How can a small protein grip a helical surface on which greasy side chains lie among charged ones? It must cover the nonpolar patches closely while leaving each nearby charge with either water or a partner. The target that poses this problem is an Arc family DNA-binding protein from Klebsiella aerogenes.

Target sequence: MSKFPSQMQDKFNLRFPEGMRDAIAERAKQNGRSMNSEIIQMIEDQLNATKDQGVARGLETLESTIEQQRELIYKQSMLTKELTTSLHGVISALSPGDQWAKNLEEALKMMDNDPVFQKAQKFEDEQKEIKLKGKPESNKFKK

Starting binder sequence: NKITMEELEKKFSSKKDLKINAKAARSFLNFKRIAKELGSIPEEVIDELEKILIEILKDVLKKS

Computed backbone of the complex, before any changes:
């Protein structure tokens, strides 16, 4: 829309409420600009400020939320990993067919089949792949 | 009389053939710490599981 040649621009007729045109003209004079340039600058400033505030605040909130979720998923994955490691070691100490071994193996199957755990594991695997591709942990501190 | 999971881990770690049992005890202690940080598992459930695992591991220690 705004990519016309410099001598052909979009045109729109604007009607001002009483007194507003004079106020804009006075502001343009104080700023050393034409009235047209002053109006365009005000619109650009407001569009950038509104866009800047909404987008920037939204992005910061999303980034903070994502980081909190990543920490929770990591801790949940570690919780499950530590319990699984302990139970496997304990099961190895039990006689075959022991009822406790059966109970503990059933609990392990329930954890492995949990949809929340499966989604968290996929997310953690993706983050490890990103780090292995030379992000902050690679040779960054190797000197 | 009563033995803790921490004491079991130490005793297993001092014996060359019981490293798997030492790791099992250590991993349970890590699990308990993380579970308390998250607050997602009732402590009475954690305590009951700990009692069961301690009894099983005590038998392993006796047979060693």
């Amino acid at each position: 829309m705004s990519k016309f040649p410099s001598q052909m621009q979009d045109k729109f007729n604007l009607r001002f409420p009483e007194g507003m045109r004079d106020a804009i003209a006075e502001r343009a004079k104080q700023n050393g600009r034409s009235m047209n340039s002053e109006i365009i600058q005000m619109i650009e400033d407001q569009l950038n400020a509104t866009k800047d505030q909404g987008v920037a605040r939204g992005l910061e909130t999303l980034e903070s939320t994502i980081e909190q979720q990543r920490e929770l998923i990591y801790k949940q994955s570690m919780l499950t990993k530590e319990l699984t490691t302990s139970l496997h070691g304990v099961i190895s100490a039990l006689s075959p067919g022991d009822q406790w071994a059966k109970n503990l193996e059933e609990a392990l199957k329930m954890m492995d089949n949990d949809p929340v755990f499966q989604k968290a594991q996929k997310f953690e695997d993706e983050q490890k792949e990103i780090k292995l591709k030379g992000k902050p942990e690679s040779n960054k501190f190797k000197k | 009389n009563k033995i803790t999971m921490e004491e079991l881990e130490k005793k297993f770690s001092s014996k060359k053939d019981l490293k798997i049992n030492a790791k099992a005890a250590r991993s349970f202690l890590n699990f308990k710490r993380i579970a308390k940080e998250l607050g997602s598992i009732p402590e009475e459930v954690i305590d009951e599981l700990e009692k069961i695992l301690i009894e099983i591991l005590k038998d392993v220690l006796k047979k060693s």

The binder, 64 residues long, meets the target through its second and third helices. All structures and outcomes here are computed, not measured, with each effect drawn from a comparison of predicted complexes. Every round is judged against the parent sequence, the best design so far. Substitutions are always in the binder, and the residues they contact are the target's.

## Round 1: S27K, E37Q, I52L

In helix 2, S27 hydrogen-bonds to E82 and lies against T85 and S86, while E37 grazes K75. In helix 3, I52 rests on W100. The substitutions are predicted to weaken binding, and the variant has no reliable placement on the target. Lysine could in principle pair with E82, but may be too long for the space serine occupies.

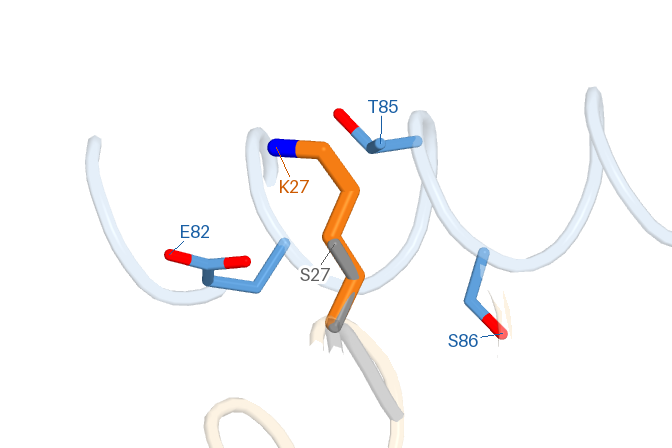
S27K overlaid on the parent pose near E82, T85 and S86, with the old side chain gray, the new one orange and target residues blue. Only one of the repeated predictions is pictured each time, with dashes for its possible hydrogen bonds; a bond that most other predictions lack is treated as absent in the text.

## Round 2: E9G, I20K, I52K

E9, in helix 1, has no lasting contact, whereas I20 in helix 2 touches G89 and I52 touches W100. This variant scores below the parent sequence, and its position is uncertain. Placing charges at nonpolar contacts is a plausible cause, although glycine could also loosen helix 1.

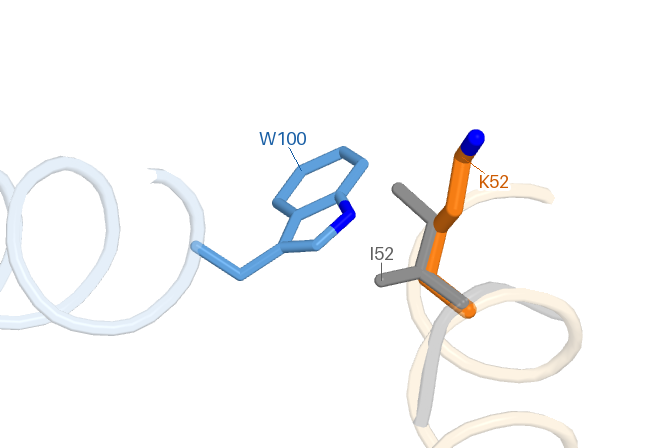
I52K overlaid on the parent pose beside target W100.

## Round 3: N21Q, S40T, L53F

N21 in helix 2 skims G89 and A93, loop residue S40 skims L79, and L53 in helix 3 sits on L87 and V90. Predicted binding is improved, and all three substitutions are carried forward.

F53 keeps the leucine's partners and adds S86, while Q21 brushes S92 and T40 makes no steady contact. Binder N30 gains a hydrogen bond to E82, and I56 leaves W100. The broader ring probably covers its patch better, though its contribution is not isolated.

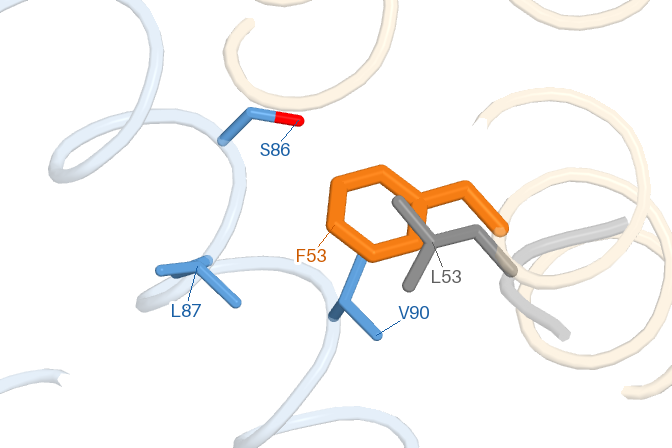
L53F with target S86, L87 and V90.

## Round 4: D17G, K62E

Neither D17, in a loop, nor K62, in helix 3, has a regular partner on the target. The pair is expected to enhance affinity and joins the parent sequence.

The new residues also stay clear of the target, but binder R33 now forms a salt bridge with E124, close to the like charge of K128. The effect seems indirect, perhaps through the loop flexibility that glycine allows.

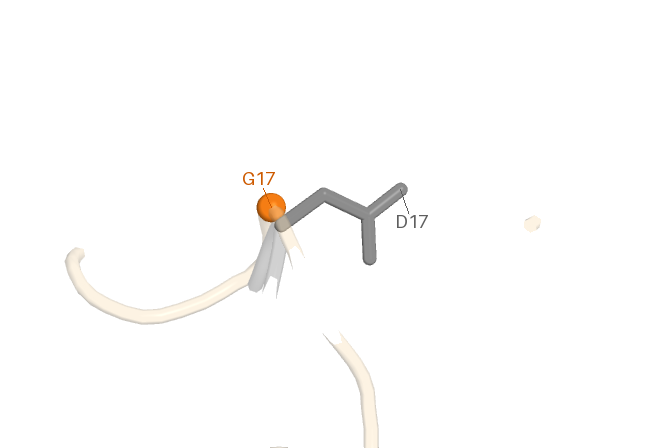
D17G, with the old binder overlaid on the new pose and no target residue near enough to show.

## Round 5: S27R, F28L

S27 nestles among E82, T85 and S86, and its neighbor F28 lightly touches S86. Predicted binding is sharply reduced, with no dependable pose. As with lysine earlier, a long cation at position 27 may cost more in crowding than it can recover from E82, though F28L could share the blame.

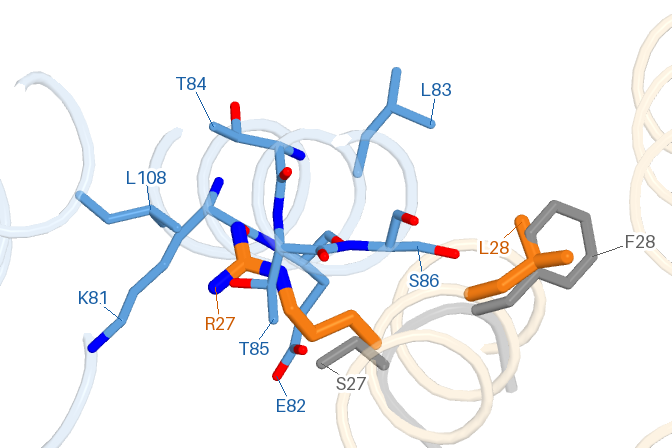
S27R and F28L overlaid on the parent pose, by target residues including E82, T85 and S86.

## Round 6: L38I, L49M

L38 in helix 2 lies against K75 and Q76, and L49 in helix 3 just reaches L83. The changes are predicted to be harmful.

Both new residues keep these contacts, yet binder R33 loses its bridge to E124 and F53 loses S86. The local contacts do not explain the result, but altered side-chain shapes may be nudging the helices.

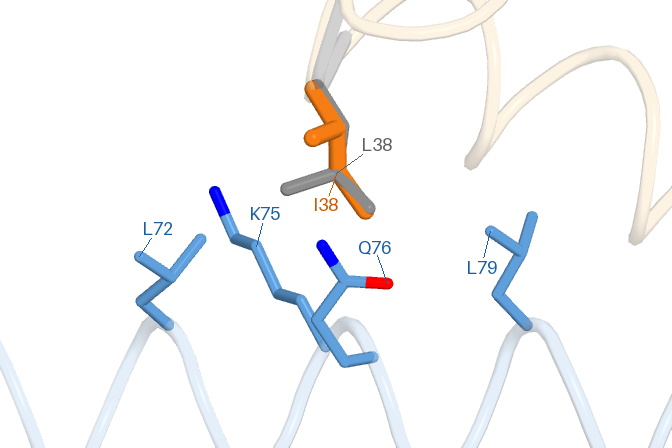
L38I near target L72, K75, Q76 and L79, with the old binder overlaid on the new pose.

## Round 7: F31Y, L38G

F31, in helix 2, spans L79, E82 and L83, while L38 covers K75 and Q76. The variant scores far below the parent sequence and cannot be placed with confidence. Tyrosine may push a hydroxyl into a largely greasy contact, and glycine both removes packing surface and tends to destabilize helices.

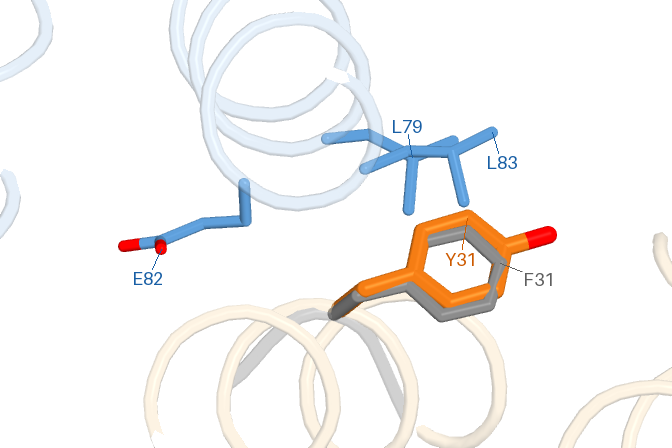
F31Y overlaid on the parent pose against target L79, E82 and L83.

## Round 8: A24H, E37D, I56Y

A24 in helix 2 sits against S86 and G89, with a backbone hydrogen bond to S86. E37 now forms a salt bridge with K75, and I56 in helix 3 rests on V90 and L94. These substitutions are expected to reduce affinity greatly.

No trustworthy pose emerges. Histidine may not fit where the helices approach so closely, and the shorter aspartate may fall short of K75.

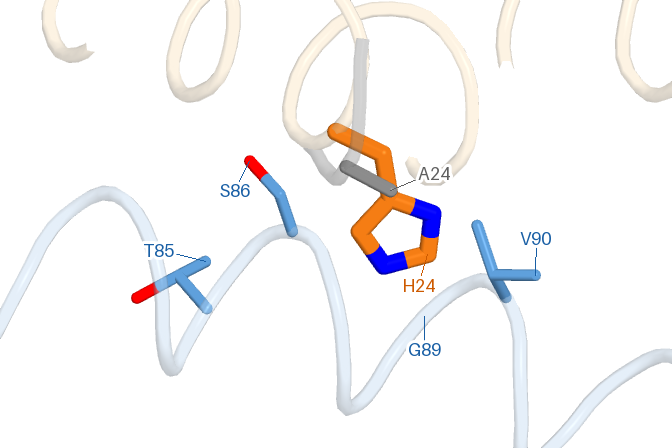
A24H with target T85, S86, G89 and V90.

## Round 9: A24L, N30V, I34L

Along helix 2, A24 meets S86 and G89, N30 hydrogen-bonds to E82, and I34 lies across K75, M78 and L79. Predicted binding falls steeply, and the arrangement of the complex is unresolved. Valine cannot replace the asparagine's side-chain hydrogen bond, and leucine again adds bulk at position 24.

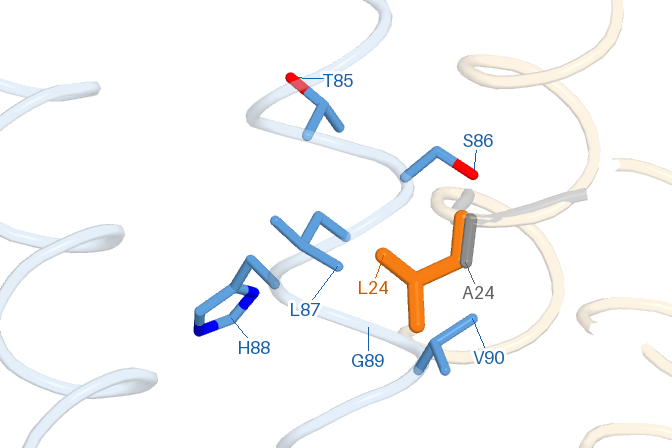
A24L overlaid on the parent pose along target T85 to V90.

## Round 10: A24Y, N30K, I34Y

The same positions change, with A24 starting against S86 and G89, N30 bonded to E82, and I34 on K75, M78 and L79. The set is predicted to be very harmful.

Y34 retains its partners, adds E82 and hydrogen-bonds to E124. However, Y24 loses S86, backbone bond included, and K30 touches E82 without a hydrogen bond. Binder K23 and L57 also leave T85 and V90, respectively. The new contacts apparently cannot repay a looser fit along the helix.

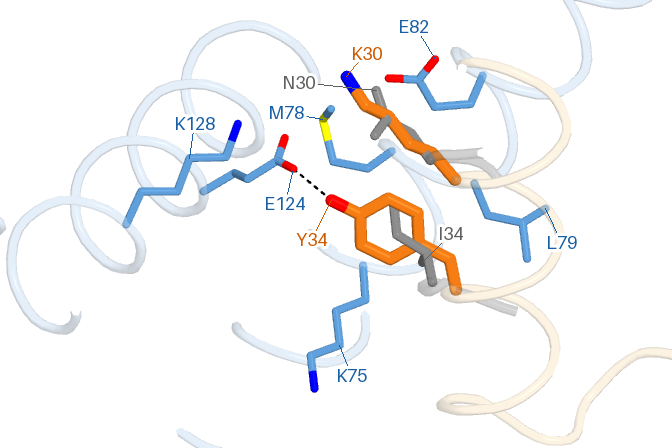
I34Y and N30K among target K75, M78, L79, E82, E124 and K128.

## Round 11: A24L, I34N

A24 is the close contact with S86 and G89, and I34 covers K75, M78 and L79. The pair is predicted to weaken binding greatly, leaving no settled pose. Asparagine is a poor match for methionine and leucine. Every enlargement of A24 has also accompanied a large predicted loss, which suggests a size limit, although none is tested alone.

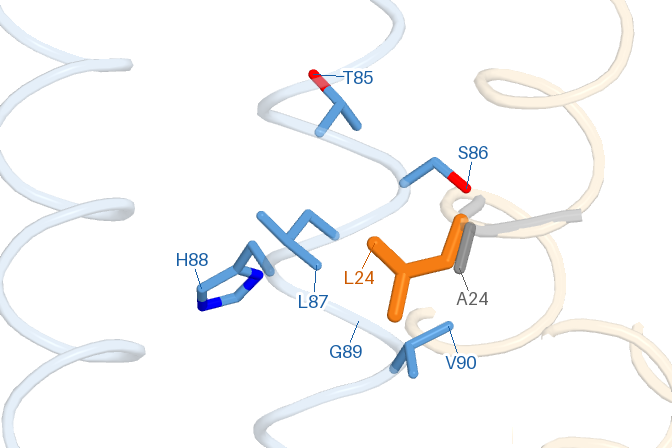
A24L overlaid on the parent pose, facing the target stretch that includes S86 and G89.

## Round 12: K23Q, L38F, V60I

K23 in helix 2 leans on T85, L38 on K75 and Q76, and V60 in helix 3 on A93. The result scores below the parent sequence.

Q23 keeps T85, I60 adds L94, and binder Q21 reaches A93. F38 holds K75 and trades Q76 for L72 and L79, but nearby I34 loses K75 and M78. The ring may make its own contacts at its neighbor's expense.

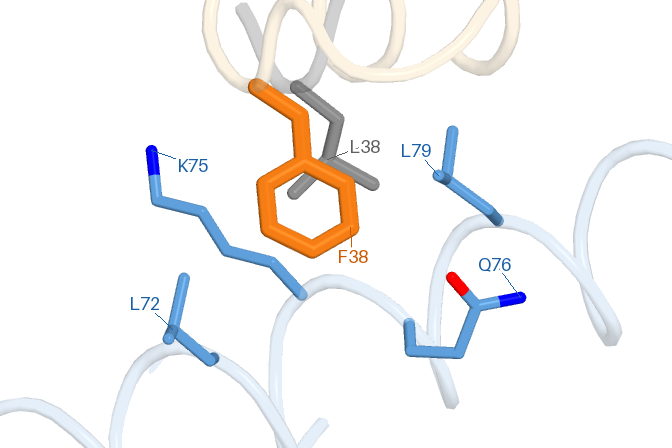
L38F with target L72, K75, Q76 and L79.

## Round 13: K10I, S14A, E55P

K10 and S14 in helix 1 and E55 in helix 3 all lack a persistent target contact. Replacing them is predicted to strengthen binding, and this variant becomes the parent sequence.

The new residues make no steady contact either, so the interface offers no explanation. Alanine favors helices and proline can kink them, so a change in the binder's own shape is possible.

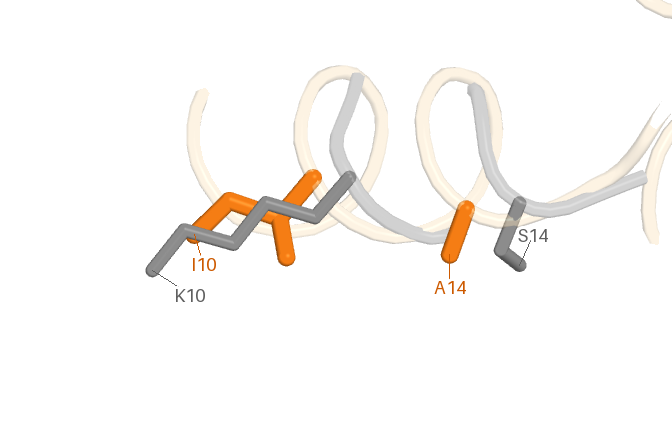
K10I and S14A, with no target residue close enough to appear.

## Round 14: A35F, F53R

A35 in helix 2 only brushes L79, whereas F53 covers S86, L87 and V90. Predicted binding is much reduced, and the binder finds no convincing position. Arginine would bring a charge to a patch that has accepted leucine and phenylalanine, and a ring at position 35 may crowd its surroundings.

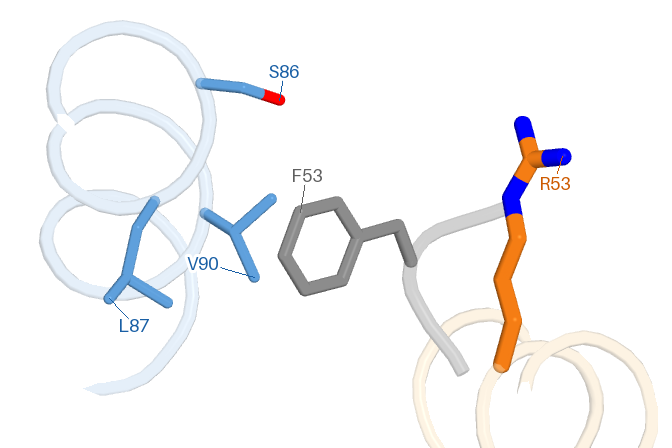
F53R overlaid on the parent pose at target S86, L87 and V90.

## Round 15: R33E, I41M, I56Y

R33 in helix 2 pairs with E124 near K128 and K131, loop residue I41 touches L79, and I56 touches V90 and L94. The combination is expected to reduce affinity substantially.

The binder shifts, and although Y56 keeps its partners and adds W100, E33 and M41 have no steady contact. Binder F31 also loses E82, and E37 loses a salt bridge to K131. Pairing with E124 seems to matter more at position 33 than complementing the nearby lysines.

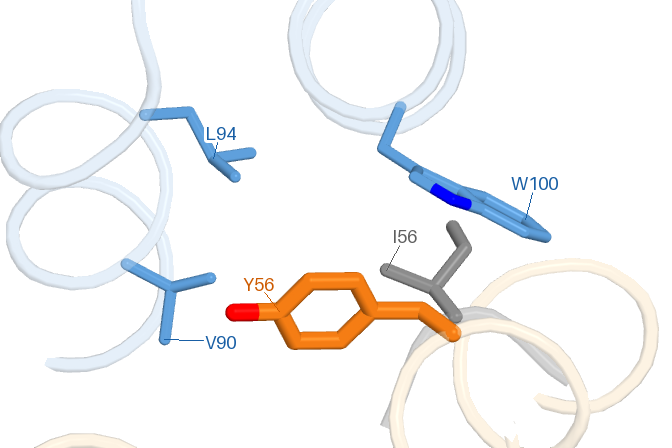
I56Y with target V90, L94 and W100, the old binder overlaid on the new pose.

## Round 16: F31Y, E37R, L49F

F31 lies on L79, E82 and L83, E37 bridges K75 and K131, and L49 grazes L83. This variant scores well below the parent sequence, with its placement in doubt. Arginine would turn attraction to the lysines into repulsion, and F31Y again coincides with a large predicted loss.

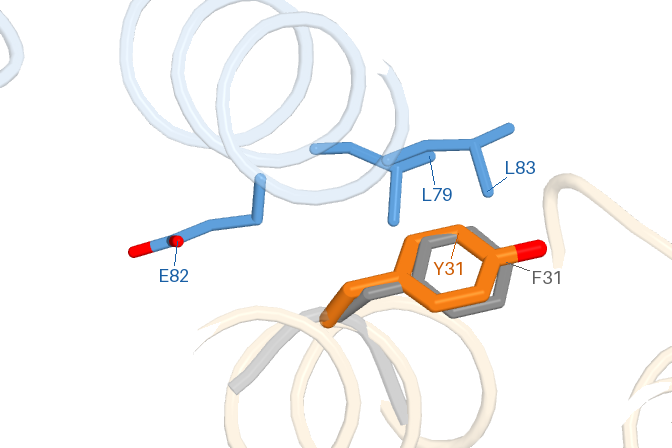
F31Y overlaid on the parent pose next to target L79, E82 and L83.

## Round 17: E37Y, F53G, L57K

E37 pairs with K75 and K131, while in helix 3, F53 covers S86, L87 and V90, and L57 also meets V90. The substitutions are predicted to be severely harmful, and no credible pose results. They probably undermine separate regions at once, removing a complementary charge and stripping the nonpolar cover from V90.

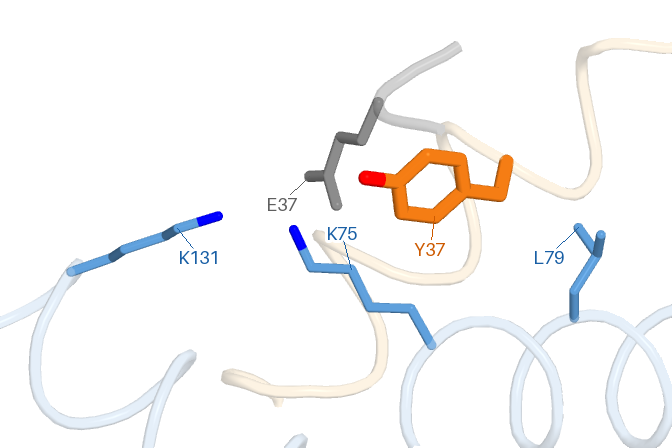
E37Y overlaid on the parent pose near target K75, L79 and K131.

## Round 18: N30Q, R33L

N30 hydrogen-bonds to E82, and R33 forms its salt bridge with E124. Predicted binding drops markedly, and the complex has no well-defined geometry. Leucine cannot pair with glutamate, and glutamine, despite keeping the amide, may be too long to present it to E82.

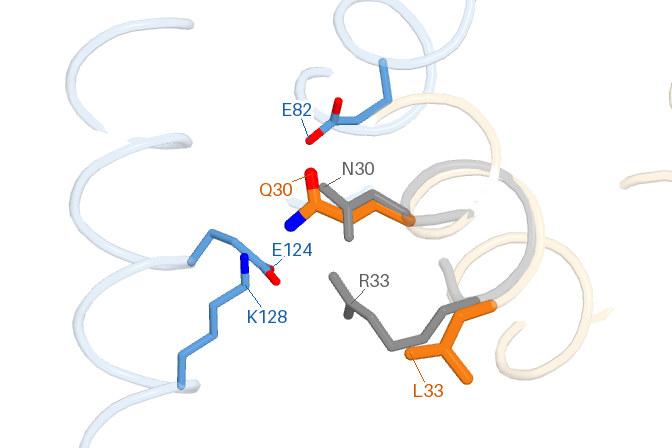
N30Q and R33L overlaid on the parent pose with target E82, E124 and K128.

## What the target asks of a binder

The best design comes from round 13 and carries K10I, S14A, D17G, N21Q, S40T, L53F, E55P and K62E. It scores far above the starting design, and its interface is predicted with confidence.

Final binder sequence: NKITMEELEIKFSAKKGLKIQAKAARSFLNFKRIAKELGTIPEEVIDELEKIFIPILKDVLEKS

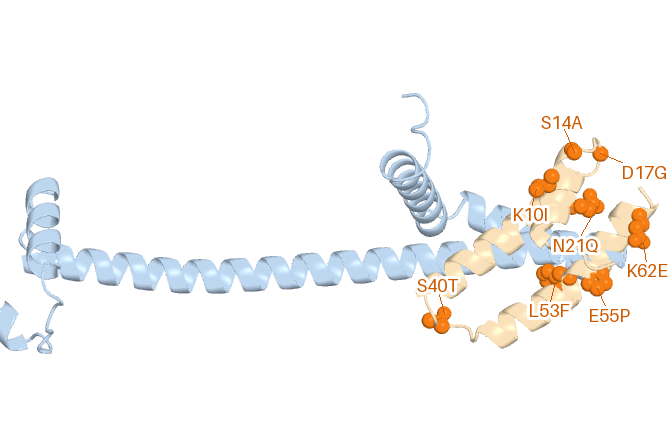
The final complex, with the target pale blue, the binder pale orange and side chains that differ from the start as orange spheres.

Because substitutions always come in groups, the preferences at single positions are inferences. The predictions favor small residues at the center of helix 2: A24 against target S86 and G89, and S27 joining N30 in hydrogen bonding to target E82. On either side they favor nonpolar cover, with F31, I34, L38 and I41 over the target's K75 to L83 stretch, and F53, I56, L57 and V60 over its L87, V90, A93 and L94. They also favor matched charges, with binder R33 facing E124 and E37 facing K75 and K131.

The changes to avoid, on these predictions, are bulk at positions 24 and 27, loss of the hydrogen bond at 30, tyrosine at 31, charge or glycine in the nonpolar contacts, and removal or reversal of the charges at 33 and 37. Extra contacts do not ensure better predicted binding when existing ones are lost, while positions away from the interface remain worth exploring.